The target is a bacterial protein containing a PEP-utilising enzyme mobile domain. Its binding site is largely helical, with nonpolar patches and several acidic side chains.

Target sequence: MSGQREIGAGINVMEFAEPITGRTIFLDSPDQVLDFIMSDDVESSIVISRGGTTTFVAPALTAGVRGLMTLQGAPESHLGILSREYGIPCVMSVTFTEGVETSRGEIIPADGTLVTLDIATTPRGRVLIDDGADNG

The starting design is a 92-residue minibinder: SEVERLYEALVRAADITFEEIEESKPKSEKERRFLRTVKERLKRALKYSADLLEEYLENPDDEEFEEEVKAIFKIFIVLAKKILRRVREMNQ

A model of the two together, with the target as the first chain:
């Protein structure tokens, strides 16, 4: 419909009938996690973690994020298990087709990108963005 | 053990912070929302930390897990202290 396109896909951890929308934030250090938890943006953010076992990201999940995406990992990894325990939508091992390049050469959405997780089924979860369509 | 010492330090930092939150007299809805939000986040951090401590005590020889738990406790101690500082600044 309405100008959404898929920018990534991965392994959906748990089914949610309705898609969820939030702004992405890549958390790649303990300091970034602390700043994020202190912010007003926690409940509206979809966190991106490099791995499913990235220990320092777990505190962000306890603070009540909107969703989680990982670049690596499986539903049985630490963050996958934790997301299920907290009822947080989670798509793991996402391959993104557009975005910015990290220092390690990974492609991810720029921080603040508004994305929608299509997570109604398993095992495939989709990451969508609005195609820039404007109602005018 | 170092895990247990860090857990105790976390609980102490959190207790001081909760007391400061409870004694605060917010002057606006924004300040009330801030206090409620950080209190809830700290409560969740303690819950998770208690779960991690319990799991550690069941398998204390797992050196990799021990290091993970210590790292998380250190992050939460810093979180508690940052919350405390912000609450004190709000009350000035």
């Amino acid at each position: 419909m309405s100008g959404q396109r898929e920018i990534g896909a991965g392994i959906n951890v748990m089914e949610f009938a309705e898609p969820i929308t939030g702004r992405t934030i890549f958390l790649d250090s303990p300091d970034q996690v602390l700043d994020f938890i202190m912010s007003d943006d926690v409940e509206s953010s979809i966190v991106i973690s490099r791995g499913g076992t990235t220990t320092f990201v777990a505190p962000a999940l306890t603070a009540g994020v909107r969703g989680l995406m990982t670049l690596q990992g499986a539903p049985e990894s630490h963050l996958g298990i934790l997301s299920r325990e907290y009822g947080i939508p989670c798509v793991m091992s996402v391959t993104f087709t557009e975005g910015v390049e990290t220092s390690r050469g990974e492609i991810i959405p720029a921080d603040g990108t508004l994305v929608t997780l299509d997570i109604a089924t398993t095992p495939r979860g989709r990451v969508l963005i609005d195609d820039g369509a404007d109602n005018g | 053990s170092e895990v247990e010492r860090l857990y105790e330090a976390l609980v102490r930092a959190a207790d001081i912070t909760f007391e400061e939150i409870e004694e605060s007299k917010p002057k606006s809805e924004k300040e009330r929302r801030f206090l409620r939000t950080v209190k809830e986040r700290l409560k969740r951090a303690l819950k998770y930390s208690a779960d991690l401590l319990e799991e550690y005590l069941e398998n204390p020889d797992d050196e990799e897990f021990e290091e993970e738990v210590k790292a998380i406790f250190k992050i939460f101690i810093v979180l508690a202290k940052k919350i405390l500082r912000r609450v004190r600044e709000m009350n000035q």

The binder's second helix meets the target around Thr62, Ala63 and His78, while its third lies along Pro30, Leu34, Met38 and Pro59. All structures and outcomes here come from computational prediction, and none is measured. Each candidate is built from and compared with the parent, the best design so far. Mutations are always in the binder, and the residues they contact belong to the target.

## Candidate 1: A71T and R86K

Binder Ala71 has no steady contact, and Arg86 rests on target Met38. With A71T and R86K, the design ranks better and becomes the parent. The pose shifts, Thr71 reaches Pro30, and Lys86 forms a salt bridge with Asp40. Added packing, charge pairing or both could be responsible.

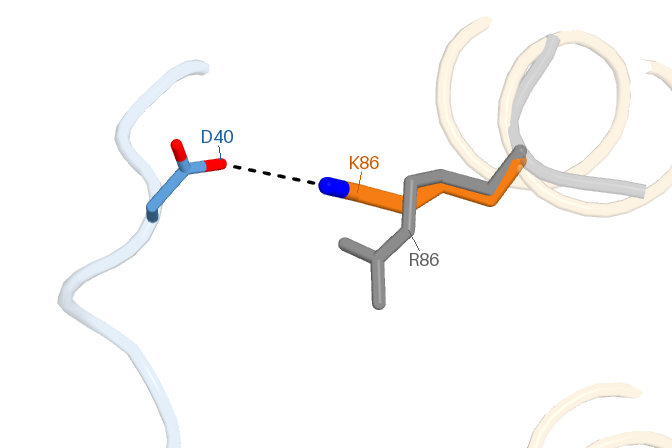
R86K beside target Asp40, with the old side chain gray, the new one orange and target residues blue. Here and below, any dashes link polar atoms that lie close in one sampled model; the text goes by what most predictions agree on, which may be fewer bonds.

## Candidate 2: I75M

I75M replaces an isoleucine touching target Val33, Leu34 and Pro59. The candidate ranks better and is carried forward. In a shifted pose, Met75 keeps those partners and adds Pro30 and Phe56, probably because its long, flexible side chain fits more of this nonpolar patch.

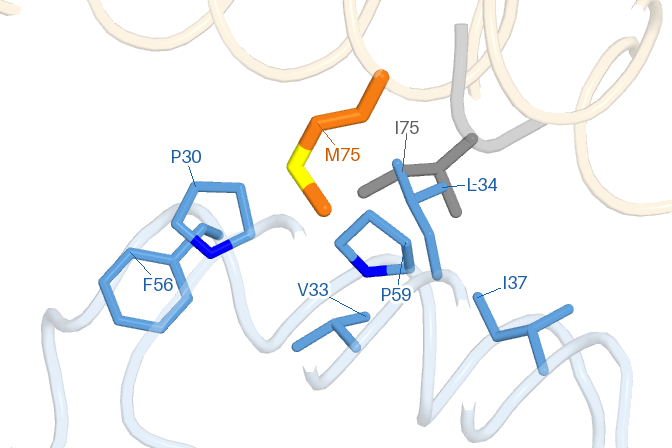
I75M among target Pro30, Val33, Leu34, Ile37, Phe56 and Pro59.

## Candidate 3: I72R and K86D

Binder Ile72 sits against target Thr55, while Lys86 now only grazes Met38. Combining I72R with K86D ranks far worse. The pose moves, and Arg72 hydrogen-bonds to Thr55, but Asp86 has no steady partner. An acid near target Asp40 may be unfavorable, though the arginine could also contribute.

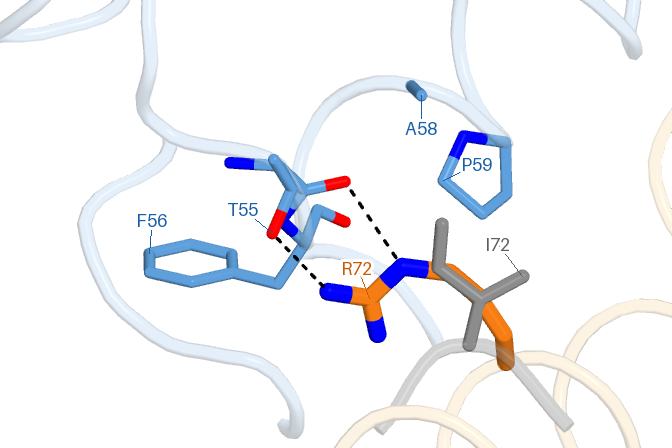
I72R with target Thr55, Phe56, Ala58 and Pro59.

## Candidate 4: F76M

F76M removes an aromatic ring that lies on target Pro59. The result ranks worse. Met76 still touches Pro59, and other binder residues even gain contacts, so the contacts do not explain the decline.

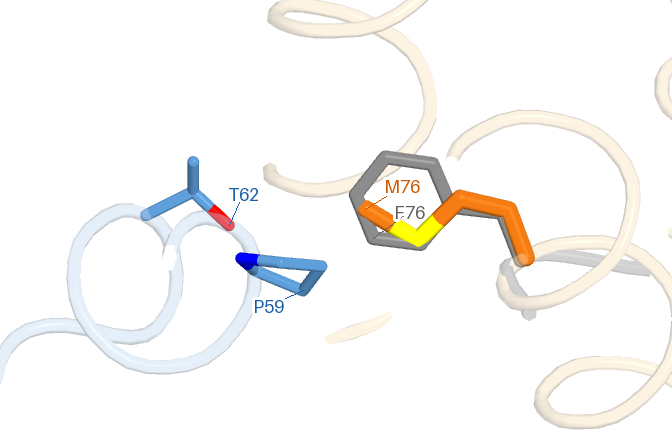
F76M beside target Pro59 and Thr62.

## Candidate 5: M75L

Binder Met75 spans target Pro30, Val33, Leu34, Phe56 and Pro59. Changing it through M75L gives a design that ranks far worse. Leu75 keeps only Pro30 and Phe56, suggesting that in this setting the shorter, branched side chain leaves much of the patch uncovered.

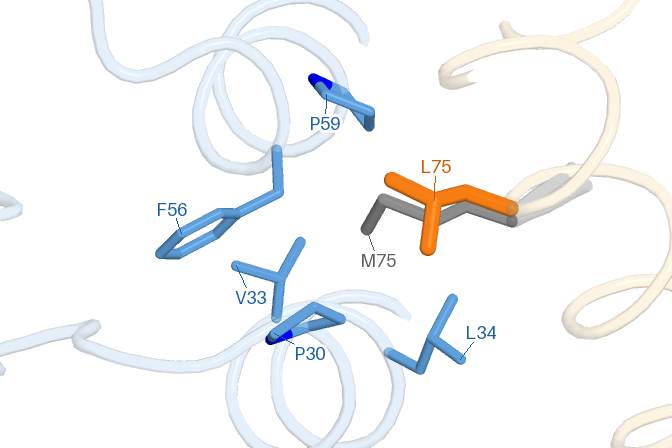
M75L among target Pro30, Val33, Leu34, Phe56 and Pro59.

## Candidate 6: M75A, L79I and I83L

M75A alters the same methionine, L79I a leucine on target Ile37 and Met38, and I83L an isoleucine on Met38. Together they rank far worse. The binder shifts, and Ile79 trades Met38 for Pro59, Thr62 and Ala63. Ala75 retains only Pro59, and Leu83 loses steady contact. Lost nonpolar packing is a plausible cause, but no single mutation can be blamed.

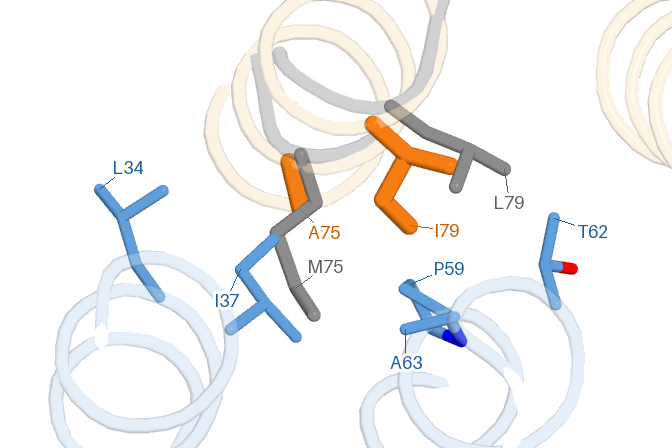
M75A and L79I with target Leu34, Ile37, Pro59, Thr62 and Ala63.

## Candidate 7: F18L, P60L and M75L

Here M75L again changes the methionine on the nonpolar patch, joined by F18L and P60L at binder positions without steady target contacts. This combination ranks better and becomes the parent.

Leu75 now touches target Val33, Leu34 and Pro59 in a shifted pose. Binder Arg41 moves to Glu43 and the Ala63 backbone, and Arg44 hydrogen-bonds to the Tyr86 backbone. Leu18 and Leu60 stay clear of the target. Since M75L alone ranks far worse, one or both probably act indirectly, perhaps by adjusting how the binder's helices sit.

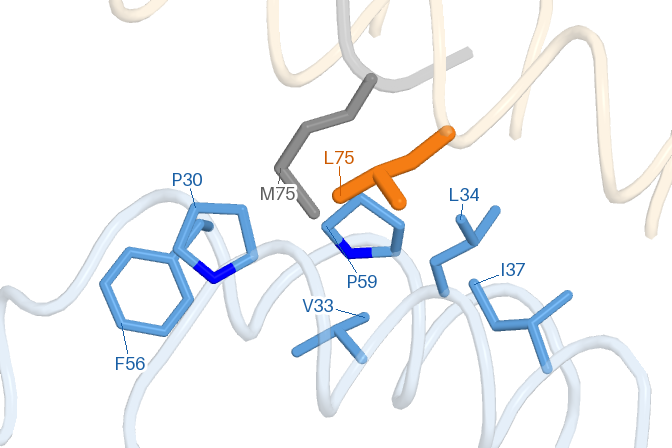
M75L with target Pro30, Val33, Leu34, Ile37, Phe56 and Pro59.

## Candidate 8: A45Y, K47H and Y48Q

Binder Ala45 and Lys47 brush target Thr62 and Glu85, respectively. Tyr48 lies against Ala58, His78 and Leu82 and hydrogen-bonds to His78. The set A45Y, K47H and Y48Q ranks far worse. The model cannot place the binder reliably, so new contacts are unknown. Losing the ring at 48 or crowding position 45 could explain this.

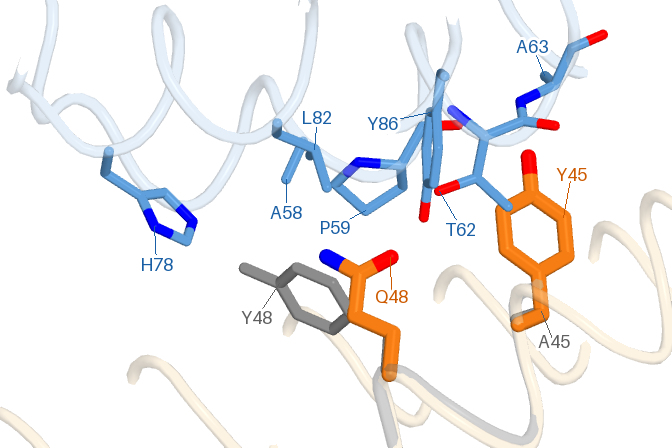
Y48Q and A45Y, overlaid on the parent's pose, with target Ala58, Pro59, Thr62, Ala63, His78, Leu82 and Tyr86.

## Candidate 9: Y48N, E68Q and K86F

Y48N replaces that same tyrosine, E68Q a glutamate skimming target Thr55, and K86F the lysine paired with Asp40. The trio ranks far worse than the parent. As the pose shifts, Asn48 touches only Thr62, Gln68 meets Thr55 and His78, and Phe86 rests on Met38. These contacts apparently cannot make up for the tyrosine's packing and hydrogen bond or the lysine's salt bridge.

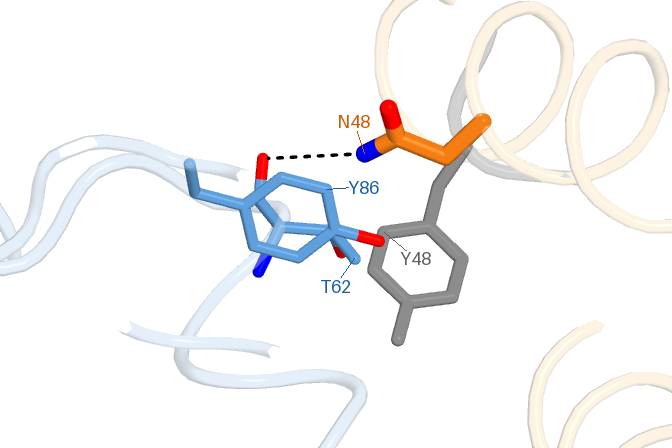
Y48N with target Thr62 and Tyr86.

## Candidate 10: R41Y and K86P

Binder Arg41 pairs with target Glu43 and hydrogen-bonds to the Ala63 backbone, while Lys86 pairs with Asp40. Introducing R41Y and K86P yields a candidate that ranks far worse. It adopts a different pose, with Tyr41 on Ala58 and Pro59 and no steady partner for Pro86. Removing both salt bridges may unseat the binder, and proline may also disturb its helix.

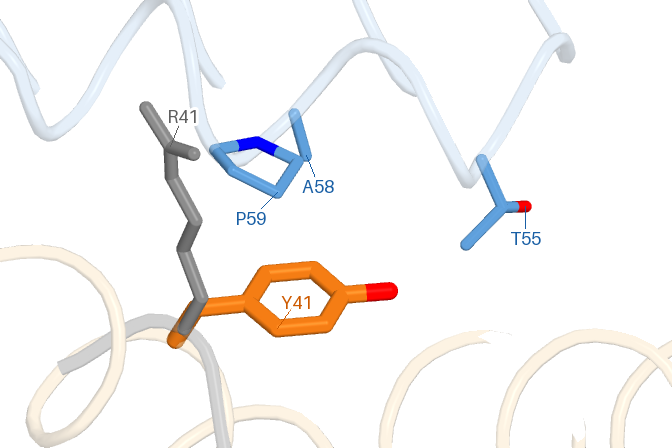
R41Y with target Thr55, Ala58 and Pro59.

## Candidate 11: L57R, E58R and V78A

L57R and E58R change binder residues with no steady target contact, and V78A trims a valine touching target Leu34 and Met38. The design ranks far worse. The pose shifts, neither new arginine engages the target, and Ala78 scarcely reaches Leu34. Reduced packing is a likely contributor, although the arginines could affect the binder's fold.

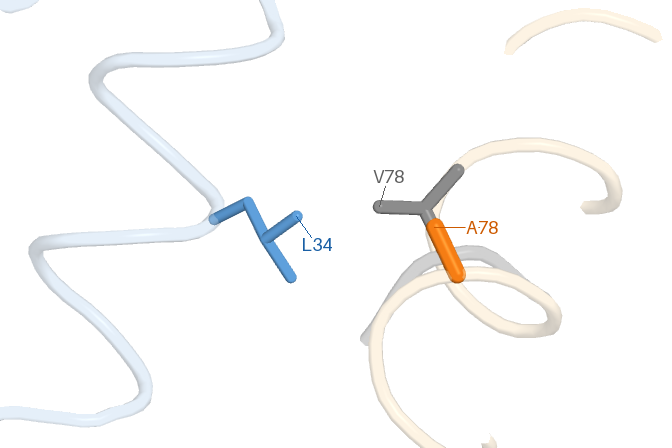
V78A beside target Leu34.

## Candidate 12: R44L

Binder Arg44 lies against target Tyr86 and hydrogen-bonds to its backbone. R44L on its own ranks far worse. Leu44 preserves the packing, but its side chain cannot donate a hydrogen bond, and binder Lys86 also loses its bridge to Asp40. The arginine's polar tip probably helps hold the binder in position.

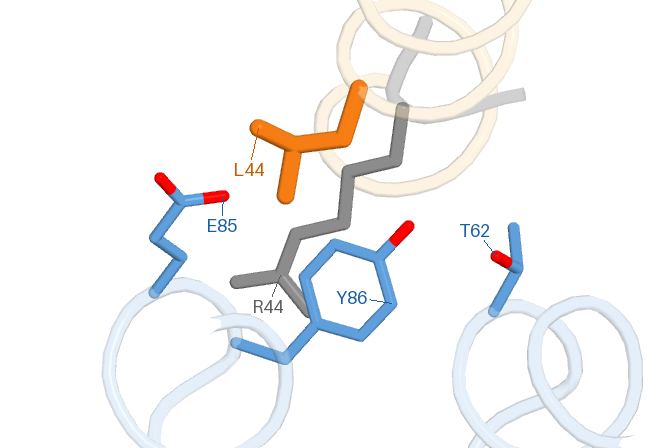
R44L with target Thr62, Glu85 and Tyr86.

## Candidate 13: R44Y and I72L

R44Y changes the same arginine, and I72L the isoleucine on target Thr55. This pair ranks far worse. Tyr44 spreads over Leu82, Glu85 and Tyr86 without the backbone hydrogen bond, Leu72 moves to Pro59, and binder Arg41 loses its bridge to Glu43. Broader packing seems a poor substitute for these polar links.

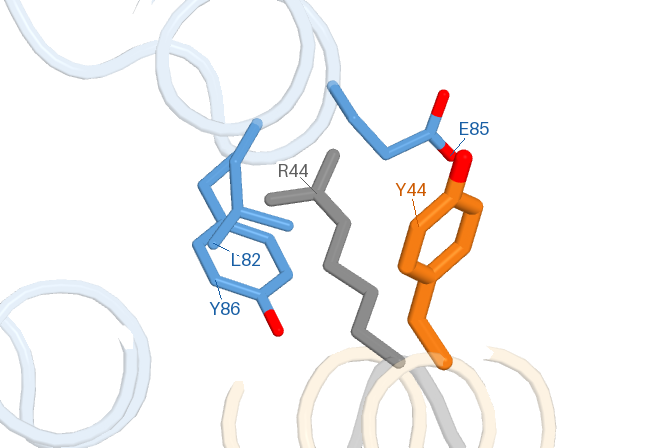
R44Y with target Leu82, Glu85 and Tyr86.

## Candidate 14: V78I

V78I adds one carbon to the valine on target Leu34 and Met38. The candidate ranks far worse. Ile78 keeps only Leu34, and the pose shifts, breaking the backbone hydrogen bonds from binder Arg41 to Ala63 and Arg44 to Tyr86. Taken with the alanine variant, this suggests a close fit to valine's size.

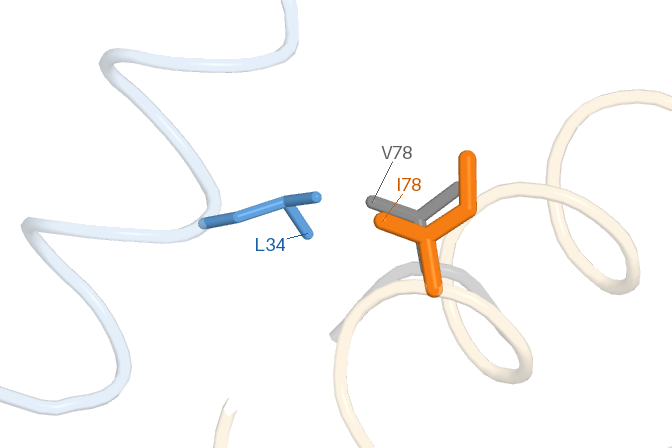
V78I beside target Leu34.

## Candidate 15: F76M

F76M is now made in a parent whose Phe76 touches both target Pro59 and Thr62. It ranks about the same, so the parent stays. Met76 keeps both contacts, and either nonpolar side chain appears adequate in this pose, unlike in candidate 4.

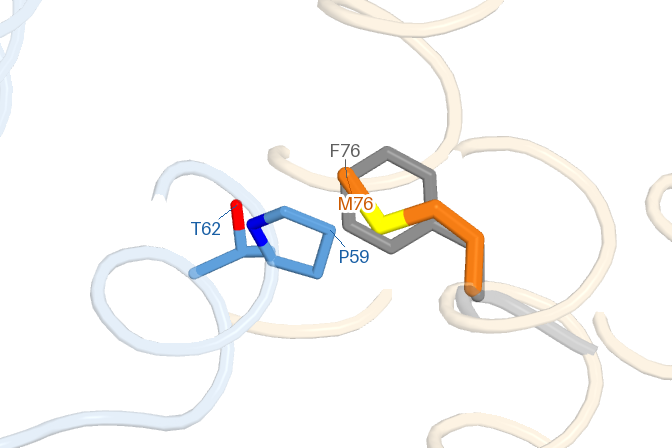
F76M with target Pro59 and Thr62.

## Candidate 16: R44M, A45E and L79V

R44M replaces the arginine on target Tyr86, A45E the alanine near Thr62, and L79V a leucine now touching Ile37, Thr62 and Ala63. The three together rank far worse. The binder settles into another pose, with Met44 lacking steady contact, Glu45 brushing Thr55 and His78, and Val79 on Pro30. The missing hydrogen bond, added charge or smaller nonpolar side chain could each drive this.

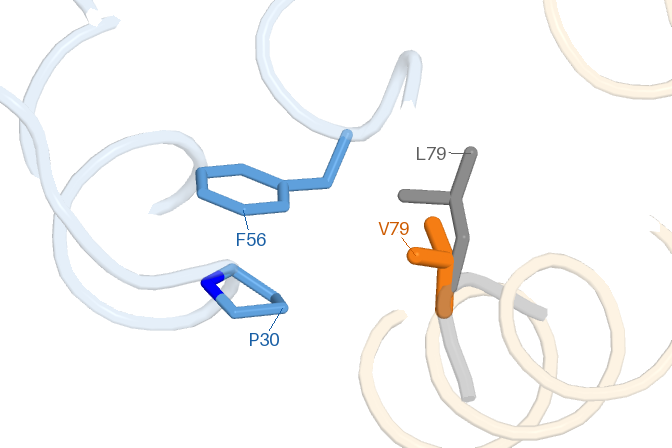
L79V with target Pro30 and Phe56.

## Candidate 17: K47D, E68R and K82E

Binder Lys47 and Glu68 lightly touch target Glu85 and Thr55, respectively. Lys82 rests on Met38 and hydrogen-bonds to the backbones of Ile37 and Ser39. Reversing all three charges with K47D, E68R and K82E ranks far worse. In the shifted pose, Arg68 hydrogen-bonds to His78, Asp47 has no steady partner, and Glu82 keeps only Met38. Glutamate cannot donate to backbone carbonyls, and both new acids may be repelled by the target's own.

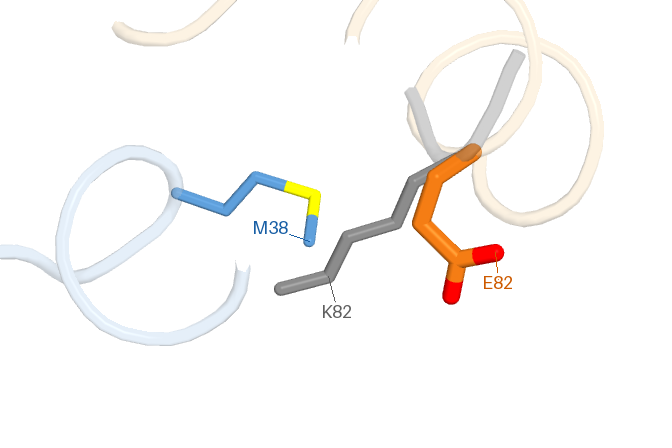
K82E beside target Met38.

## What the target wants

Candidate 7 is the best overall and ranks far better than the start. It carries F18L, P60L, A71T, I75L and R86K, and its interface is predicted with confidence.

Final sequence: SEVERLYEALVRAADITLEEIEESKPKSEKERRFLRTVKERLKRALKYSADLLEEYLENLDDEEFEEEVKTIFKLFIVLAKKILRKVREMNQ

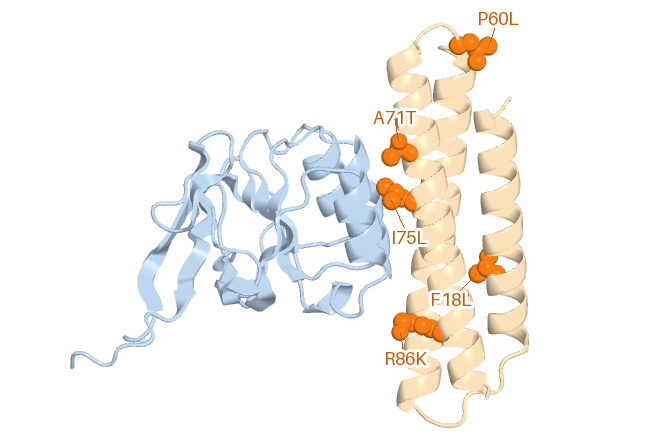
The final complex, with the target pale blue, the binder pale orange and side chains that differ from the start as orange spheres.

The predictions favor a closely fitted nonpolar face on the binder's third helix. Position 75 needs enough bulk to cover target Val33, Leu34 and Pro59, with methionine or leucine suiting it depending on the surrounding design. Binder Val78 fits against Leu34 and Met38, and Leu79 against Ile37, Thr62 and Ala63. Thr71, Ile72 and Phe76 complete this face, with methionine tolerated at 76 in the final design.

Around that face, the predictions favor basic side chains and hydrogen-bond donors. Binder Arg41 and Lys86 pair with target Glu43 and Asp40, Arg44 and Lys82 reach the target backbone, and Tyr48 engages His78.

The clearest changes to avoid are isoleucine at 78 and leucine at 44, each costly alone. Combined mutations also argue, less directly, against acids at 82 or 86, losing Arg41, and small polar residues at 48.